Reading a nanobody interface on a TetR-like domain

An aspartate on one of the target's helices offered a negative charge to the second binding loop (CDR2) of the starting nanobody. The target was a TetR-like C-terminal domain-containing protein from Microbacterium. All structures and binding outcomes here were computed rather than measured.

Target sequence: MVVEGRHLGEALLEGSLPSPPLPVSEDLAEDLRAWFSAMSSQAEHGASVEVARALIAVTATDAALGLRLNERLAGPIVEQVVSRLQVAQDAGDVKGDVNVAVVADQFIAMSSYAALLGRPLDEARVDAVVDVLMRGISAR

Starting nanobody: QVQLQESGGGLVQPGGSLRLSCAASGDIFRIKVMGWYRQSPGKQRELVATINSGGKTHHVYSVKGRFTISRENAKNAWYLQMNSLKPEDTGVYYCHAYLGSRGSSWGQGTQVTVSS

Structure prediction before any mutation:
């Protein structure tokens, strides 16, 4: 625990967590799918999974520190997802009464849970996740 | 098709202001959302602000209270007023027109540099 917390602190000092770009195209579902697949692929390379697990552990034992570290490390990632959903909502492609921040939280939470369990999301699972999300939020 | 041309970039000191302009031509009535994006050196292009056809605006947290997106319908122009500029605002700023399922268009970008 303490050793992993120190490694997490070192990752923070070296920069934020790596994040693939989130595309902005005409197809929101495909943009989310591509991004989620890329995030899951990066997690399979080890370092991001270890940092995610350490962040969860720190948060469970020190909520104030966990909050600050989550904001620094994951905040930019969350902002990308929120921004993409906001563009789609403003265009009328996502229902106007959807709380896009909550949807982004759900999207990130599924990635974090997969990382915690050591079971990365494969392509079929990513497709299913995006399909469920789109059925709930799409105005079409 | 929609064509976009940005202008108004330049070199400014920290705490200074700039106003970026985006002139649109072509099938402008199909535009659902106009946005400003920026790309800092070594980073990915990120959203800064949007305005939809009804005038509703959104600004990302890092610029909220400092930047304001607006529209001038008579001139088919969109603006980004940037106040209290910081070195981390340095980058190439792009105007973006989102047409929904028919795709999107990007301008060529205008450089903003904030340094002493």
């Amino acid at each position: 625990m303490v050793v992993e917390g120190r490694h997490l602190g070192e990752a923070l000092l070296e920069g934020s967590l790596p994040s693939p770009p989130l595309p902005v195209s005409e197809d929101l579902a495909e943009d989310l799918r591509a991004w989620f697949s890329a995030m899951s692929s990066q997690a399979e390379h080890g370092a991001s999974v270890e940092v995610a697990r350490a962040l969860i552990a720190v948060t469970a034992t020190d909520a104030a520190l966990g909050l600050r570290l989550n904001e620094r490390l994951a905040g930019p990632i969350v902002e990308q997802v929120v921004s993409r959903l906001q563009v789609a909502q403003d265009a009328g492609d996502v229902k106007g009464d959807v709380n896009v921040a909550v949807v982004a939280d759900q999207f990130i939470a599924m990635s974090s849970y997969a990382a915690l369990l050591g079971r990365p999301l494969d392509e079929a699972r990513v497709d299913a996740v995006v399909d469920v999300l789109m059925r709930g939020i799409s105005a079409r | 098709q929609v064509q976009l041309q940005e202008s108004g970039g330049g070199l400014v000191q920290p705490g200074g202001s700039l106003r970026l302009s985006c002139a649109a031509s072509g099938d402008i009535f199909r535009i659902k959302v106009m946005g400003w994006y920026r790309q800092s050196p070594g980073k990915q292009r990120e959203l800064v602000a949007t305005i939809n056809s009804g005038g509703k605006t959104h600004h990302v947290y890092s610029v909220k209270g400092r930047f304001t997106i607006s529209r001038e319908n008579a001139k088919n122009a969109w603006y980004l007023q940037m106040n209290s500029l910081k070195p981390e605002d340095t980058g190439v700023y792009y105007c973006h027109a989102y047409l929904g399922s028919r795709g999107s268009s990007w301008g060529q970008g205008t450089q903003v540099t904030v340094s002493s």

Numbering runs sequentially along each chain, without an antibody scheme. That aspartate, Asp90, shared its helix with Gln86, Val87 and Ala91, and Asp93 lay just beyond. Each variant was built on the best design so far, the working design, and compared with it. Mutated residues always belong to the binder, and their partners to the target.

The first variant, p.His58Ser + p.Tyr98Gln, replaced a CDR2 histidine resting on Gln86 and a CDR3 tyrosine that lay against Val87 and Ala91 and hydrogen-bonded to Asp93. The working design was predicted to remain the better binder. No reliable pose emerged, perhaps because both rings had supplied useful contact surface.

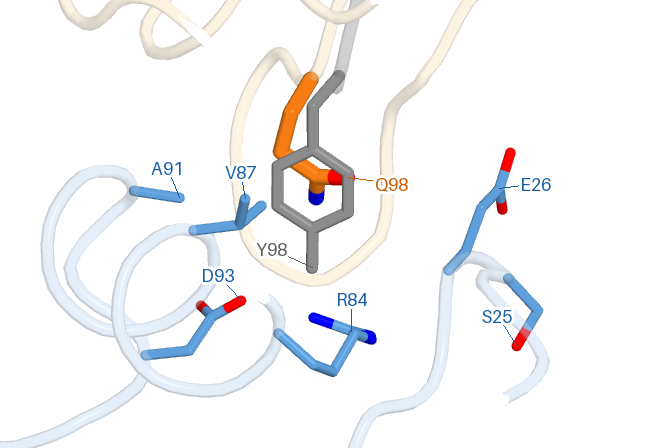
The site of p.Tyr98Gln, with the old side chain gray, the new one orange, and target residues, including Val87, Ala91 and Asp93, blue. These views use one predicted model apiece and draw its polar contacts as dashes; the description keeps to bonds found in a majority of the models.

Next, p.Arg102Tyr changed a CDR3 arginine that had no consistent partner. Predicted binding dropped, and the complex could not be placed with confidence. The contacts did not explain why.

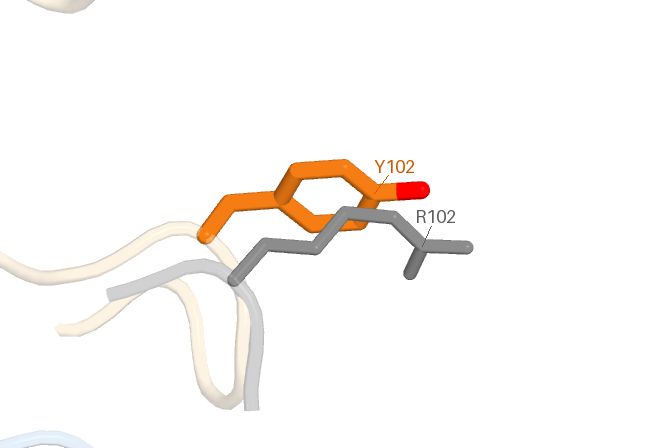
The site of p.Arg102Tyr, with no target residue near enough to draw.

In p.Asn52Ser + p.His58Arg + p.Gly103Arg, the old asparagine touched Asp90, the histidine touched Gln86, and the glycine grazed Glu26. This binder was expected to bind more tightly, and it became the working design. Arg58 kept the Gln86 contact and added a salt bridge to Asp90, while Ser52 and Arg103 only brushed Asp90 and Glu26, respectively. The new charge pair was a plausible cause, although it was not tested alone.

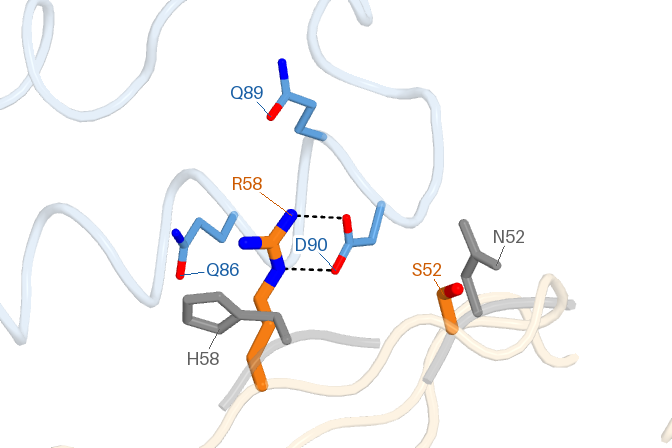
The mutations p.His58Arg + p.Asn52Ser beside target Gln86, Gln89 and Asp90.

On this background came p.Arg102Tyr + p.Ser104Asn. Arg102 now touched Glu26 and formed a salt bridge with Asp27, and Ser104 hydrogen-bonded to Glu26. The variant outperformed the working design by a wide predicted margin and replaced it. In a shifted pose, Tyr102 settled among Leu28, Ala88, Asp93, Val94 and Met134, hydrogen-bonding to Ser138 and the Asp93 backbone. The backbones of binder residues 102 and 104 paired with those of Leu28 and Glu26. A largely nonpolar pocket with a polar edge suits tyrosine, but the same mutation had lost ground earlier, so its value apparently depended on the surrounding sequence.

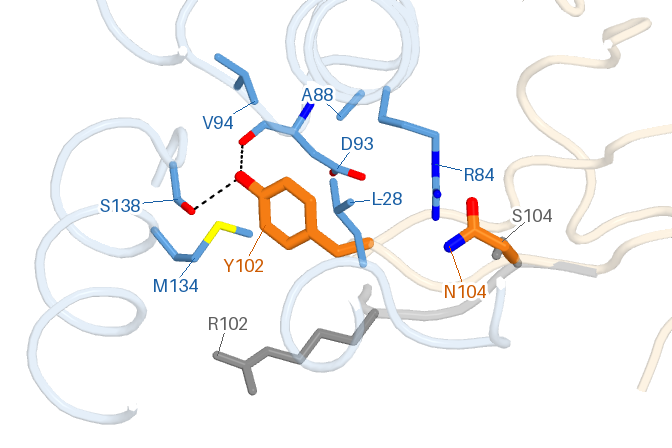
The mutations p.Arg102Tyr + p.Ser104Asn near target Leu28, Val94, Met134 and Ser138, with the old binder laid onto the new pose.

The variant p.Thr50Tyr + p.Tyr98His + p.Gly100Glu altered a threonine skimming Val87 and Asp90, a glycine skimming Asp93, and the tyrosine that covered Val87, Ala88 and Ala91 and bonded to Asp93. Computed binding fell sharply. Tyr50 gained a hydrogen bond to Asp90 and His98 kept the one to Asp93, but the pose moved and framework contacts with target Val24, Gln80 and Arg84 disappeared. Placing Glu100 near the like-charged Asp93 may also have hurt.

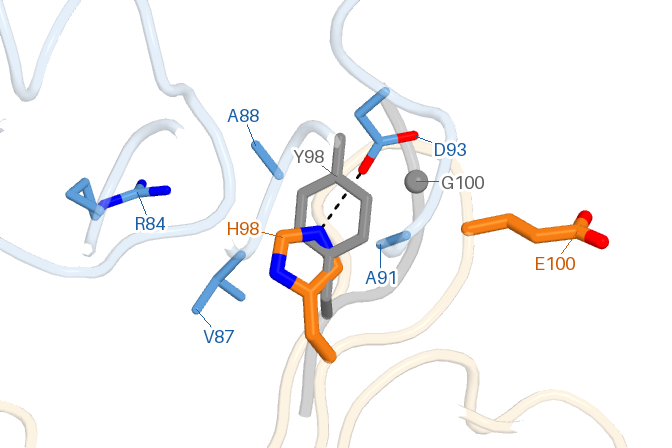
The mutations p.Tyr98His + p.Gly100Glu with target Val87, Ala88, Ala91 and Asp93.

With p.Arg103Lys, an arginine forming salt bridges to Glu26 and Asp27 was exchanged for another base. The binder was predicted to hold the target more tightly, and the mutation was kept. Lys103 lay against Asp27 and retained only that salt bridge. Its slimmer tip may have fitted better there, though the contacts did not settle the reason.

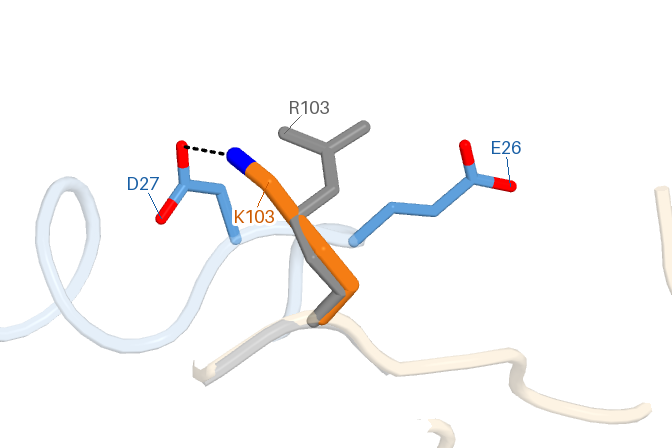
The mutation p.Arg103Lys beside target Glu26 and Asp27.

Then p.Arg58Leu + p.Tyr98Leu + p.Asn104Asp replaced the residues bonded to Asp90, Asp93 and the Glu26 backbone, respectively. The working design was predicted to be much the better binder, and the variant had no dependable pose. Leucine can form neither a salt bridge nor a side-chain hydrogen bond, and Asp104 brought negative charge toward an acidic loop. Any of these could have contributed.

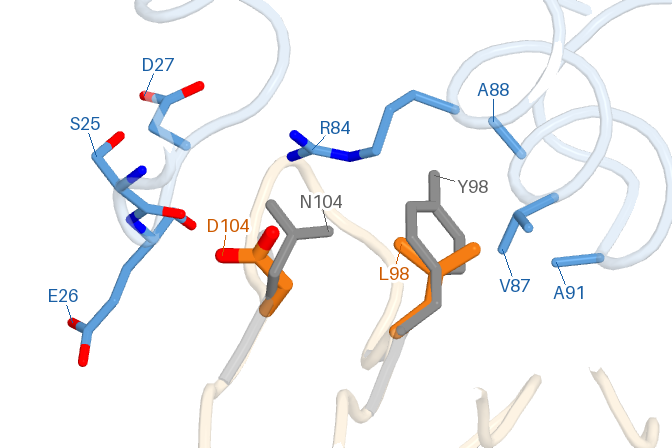
The mutations p.Tyr98Leu + p.Asn104Asp near target Glu26, Asp27 and Val87, with the variant laid onto the earlier pose.

The pair p.Arg58Ser + p.Tyr98Asn put small polar residues in place of the arginine on Gln86 and Asp90 and the tyrosine spanning Val87 to Asp93. Modelled binding dropped steeply, again without a trustworthy pose. Polarity probably could not replace the reach, charge and ring surface removed.

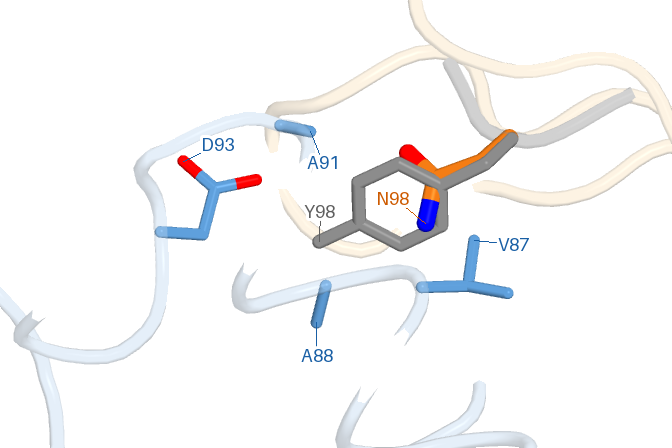
The mutation p.Tyr98Asn near target Val87, Ala88, Ala91 and Asp93, with the variant laid onto the earlier pose.

In p.Arg58Gln + p.His96Met, the same arginine changed along with a CDR3 histidine that grazed Arg84. This binder was expected to bind less tightly. Gln58 hydrogen-bonded to Asp90 but left Gln86, and Met96 reached Val87. A neutral hydrogen bond may have been a poor substitute for the salt bridge, although the methionine could have shared responsibility.

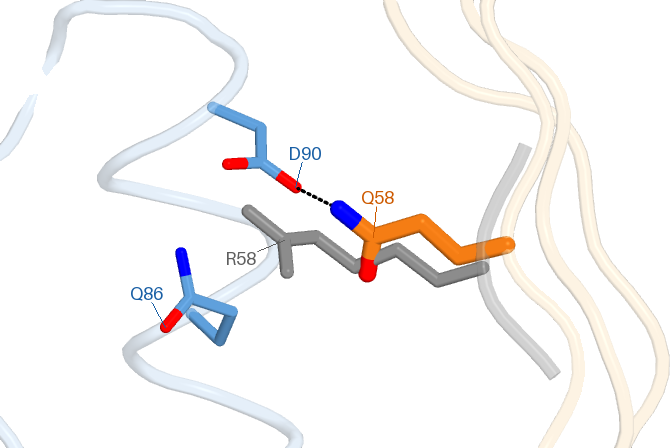
The mutation p.Arg58Gln with target Gln86 and Asp90.

The mutation p.Tyr98Phe removed only the hydroxyl from the ring that lay on Val87, Ala88 and Ala91 and bonded to Asp93. The working design kept a large predicted lead, and no convincing pose was found for the variant. Because nothing else changed, this pointed to the hydroxyl's bond with Asp93 as an important anchor.

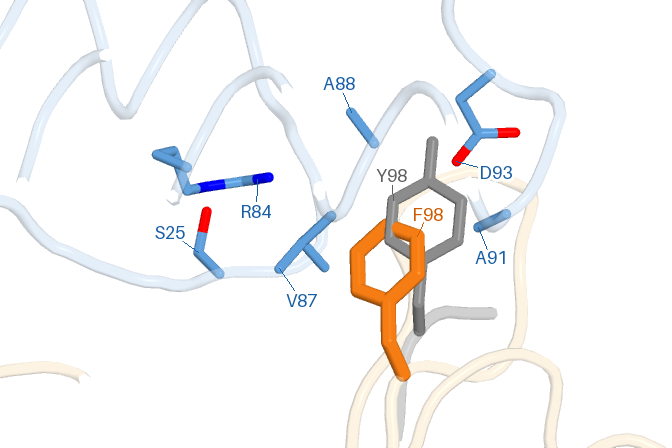
The mutation p.Tyr98Phe with target Val87, Ala88, Ala91 and Asp93.

The variant p.Ser101Ala + p.Tyr102Ser + p.Asn104His changed the pocket tyrosine and nearby residues whose backbones bonded to Asp93 and Glu26. Predicted binding declined greatly, and the pose became uncertain. Serine is too small to fill the space between Leu28, Val94 and Met134, a likely but unisolated cause.

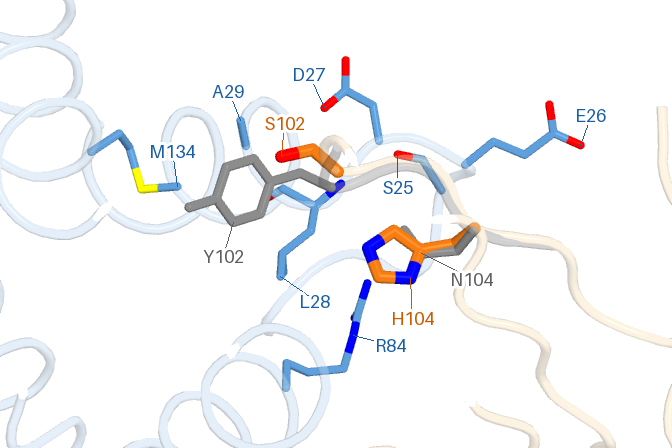
The mutations p.Tyr102Ser + p.Asn104His near target Glu26, Leu28 and Met134, with the variant laid onto the earlier pose.

Next, p.Thr50Ile + p.Asn104Phe replaced a threonine grazing Val87 and the asparagine paired with the Glu26 backbone. The binder was expected to bind far less tightly. The pose shifted, Ile50 still only grazed Val87, and Phe104 found no lasting partner. Even a backbone bond can depend on its side chain, and the bulky ring may have dislodged this part of CDR3.

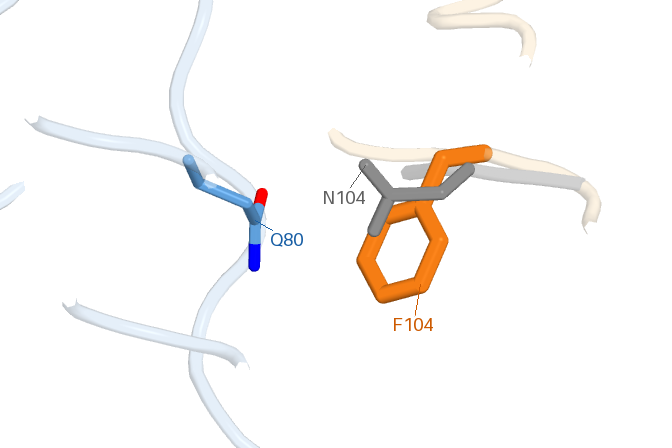
The mutation p.Asn104Phe near target Gln80, with the old binder laid onto the new pose.

In p.Lys32Val + p.Gly100Asn + p.Tyr102Met, the CDR1 lysine had rested on Ala91, the glycine had brushed Asp93, and the tyrosine had filled the pocket. The working design was computed to be far superior, and the variant lacked a reliable pose. Methionine offers neither a flat ring nor a hydroxyl, and losing glycine may have constrained the loop, but these effects could not be separated.

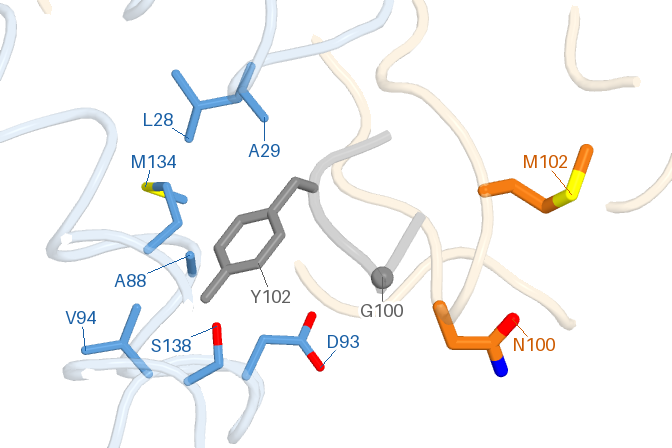
The mutations p.Tyr102Met + p.Gly100Asn near target Leu28, Asp93, Met134 and Ser138, with the variant laid onto the earlier pose.

The pair p.Ser101Gly + p.Tyr102Phe changed the serine whose backbone bonded to Asp93 and the tyrosine bonded to Ser138 and the Asp93 backbone. Predicted binding dropped. Gly101 kept its backbone bond, and Phe102 preserved the pocket packing and Leu28 pairing, but the hydroxyl's bonds were gone. The ring seemed sufficient to hold the pose, with the decline reflecting those missing bonds or glycine's flexibility.

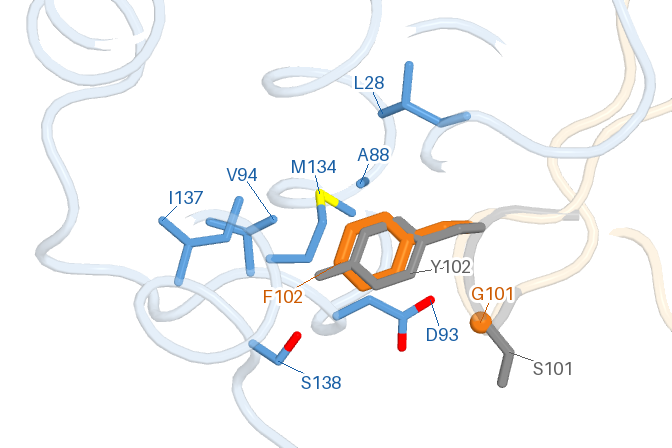
The mutations p.Tyr102Phe + p.Ser101Gly with target Leu28, Asp93, Val94, Met134 and Ser138.

The mutation p.Tyr98Trp enlarged the ring lying on Val87, Ala88 and Ala91 and bonded to Asp93. This binder was expected to bind much less tightly, and it gave no dependable pose. Tryptophan can donate a hydrogen bond, but from a different position, so the site probably required tyrosine's particular shape as well as a donor.

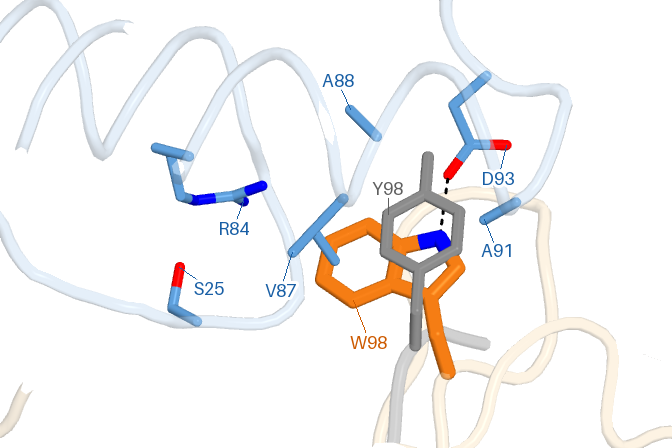
The mutation p.Tyr98Trp with target Arg84, Val87, Ala91 and Asp93.

The best design overall therefore carried p.Asn52Ser + p.His58Arg + p.Arg102Tyr + p.Gly103Lys + p.Ser104Asn relative to the start. It was predicted to bind far better than the starting nanobody, with a confidently modelled interface.

Final nanobody: QVQLQESGGGLVQPGGSLRLSCAASGDIFRIKVMGWYRQSPGKQRELVATISSGGKTRHVYSVKGRFTISRENAKNAWYLQMNSLKPEDTGVYYCHAYLGSYKNSWGQGTQVTVSS

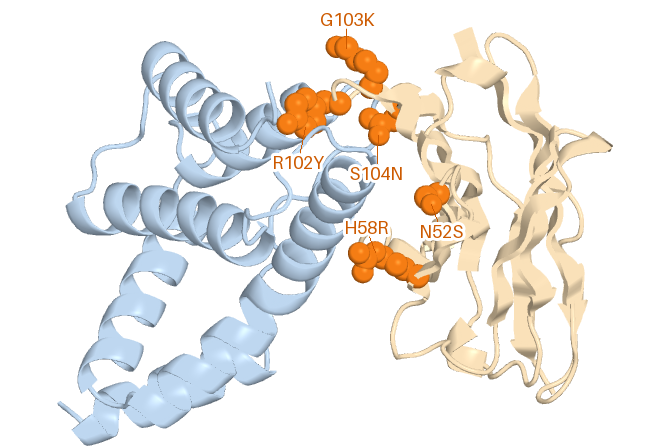
The final complex, with the target pale blue, the binder pale orange, and side chains differing from the start as orange spheres.

The predictions favored a binder anchored by CDR3 tyrosines. Tyr98 covered target Val87, Ala88 and Ala91 while bonding to Asp93, and every variant replacing it fared worse. Tyr102, given the accompanying mutations, filled the pocket at Leu28, Val94 and Met134 and bonded to Ser138. Around these, the predictions favored arginine at binder position 58 for target Asp90, lysine at 103 for Asp27, and asparagine at 104, whose backbone paired with Glu26. They argued against losing either tyrosine's ring or hydroxyl and, less firmly because the mutations came in groups, against neutralizing position 58, adding bulk at 104, or placing acidic side chains near the target's own.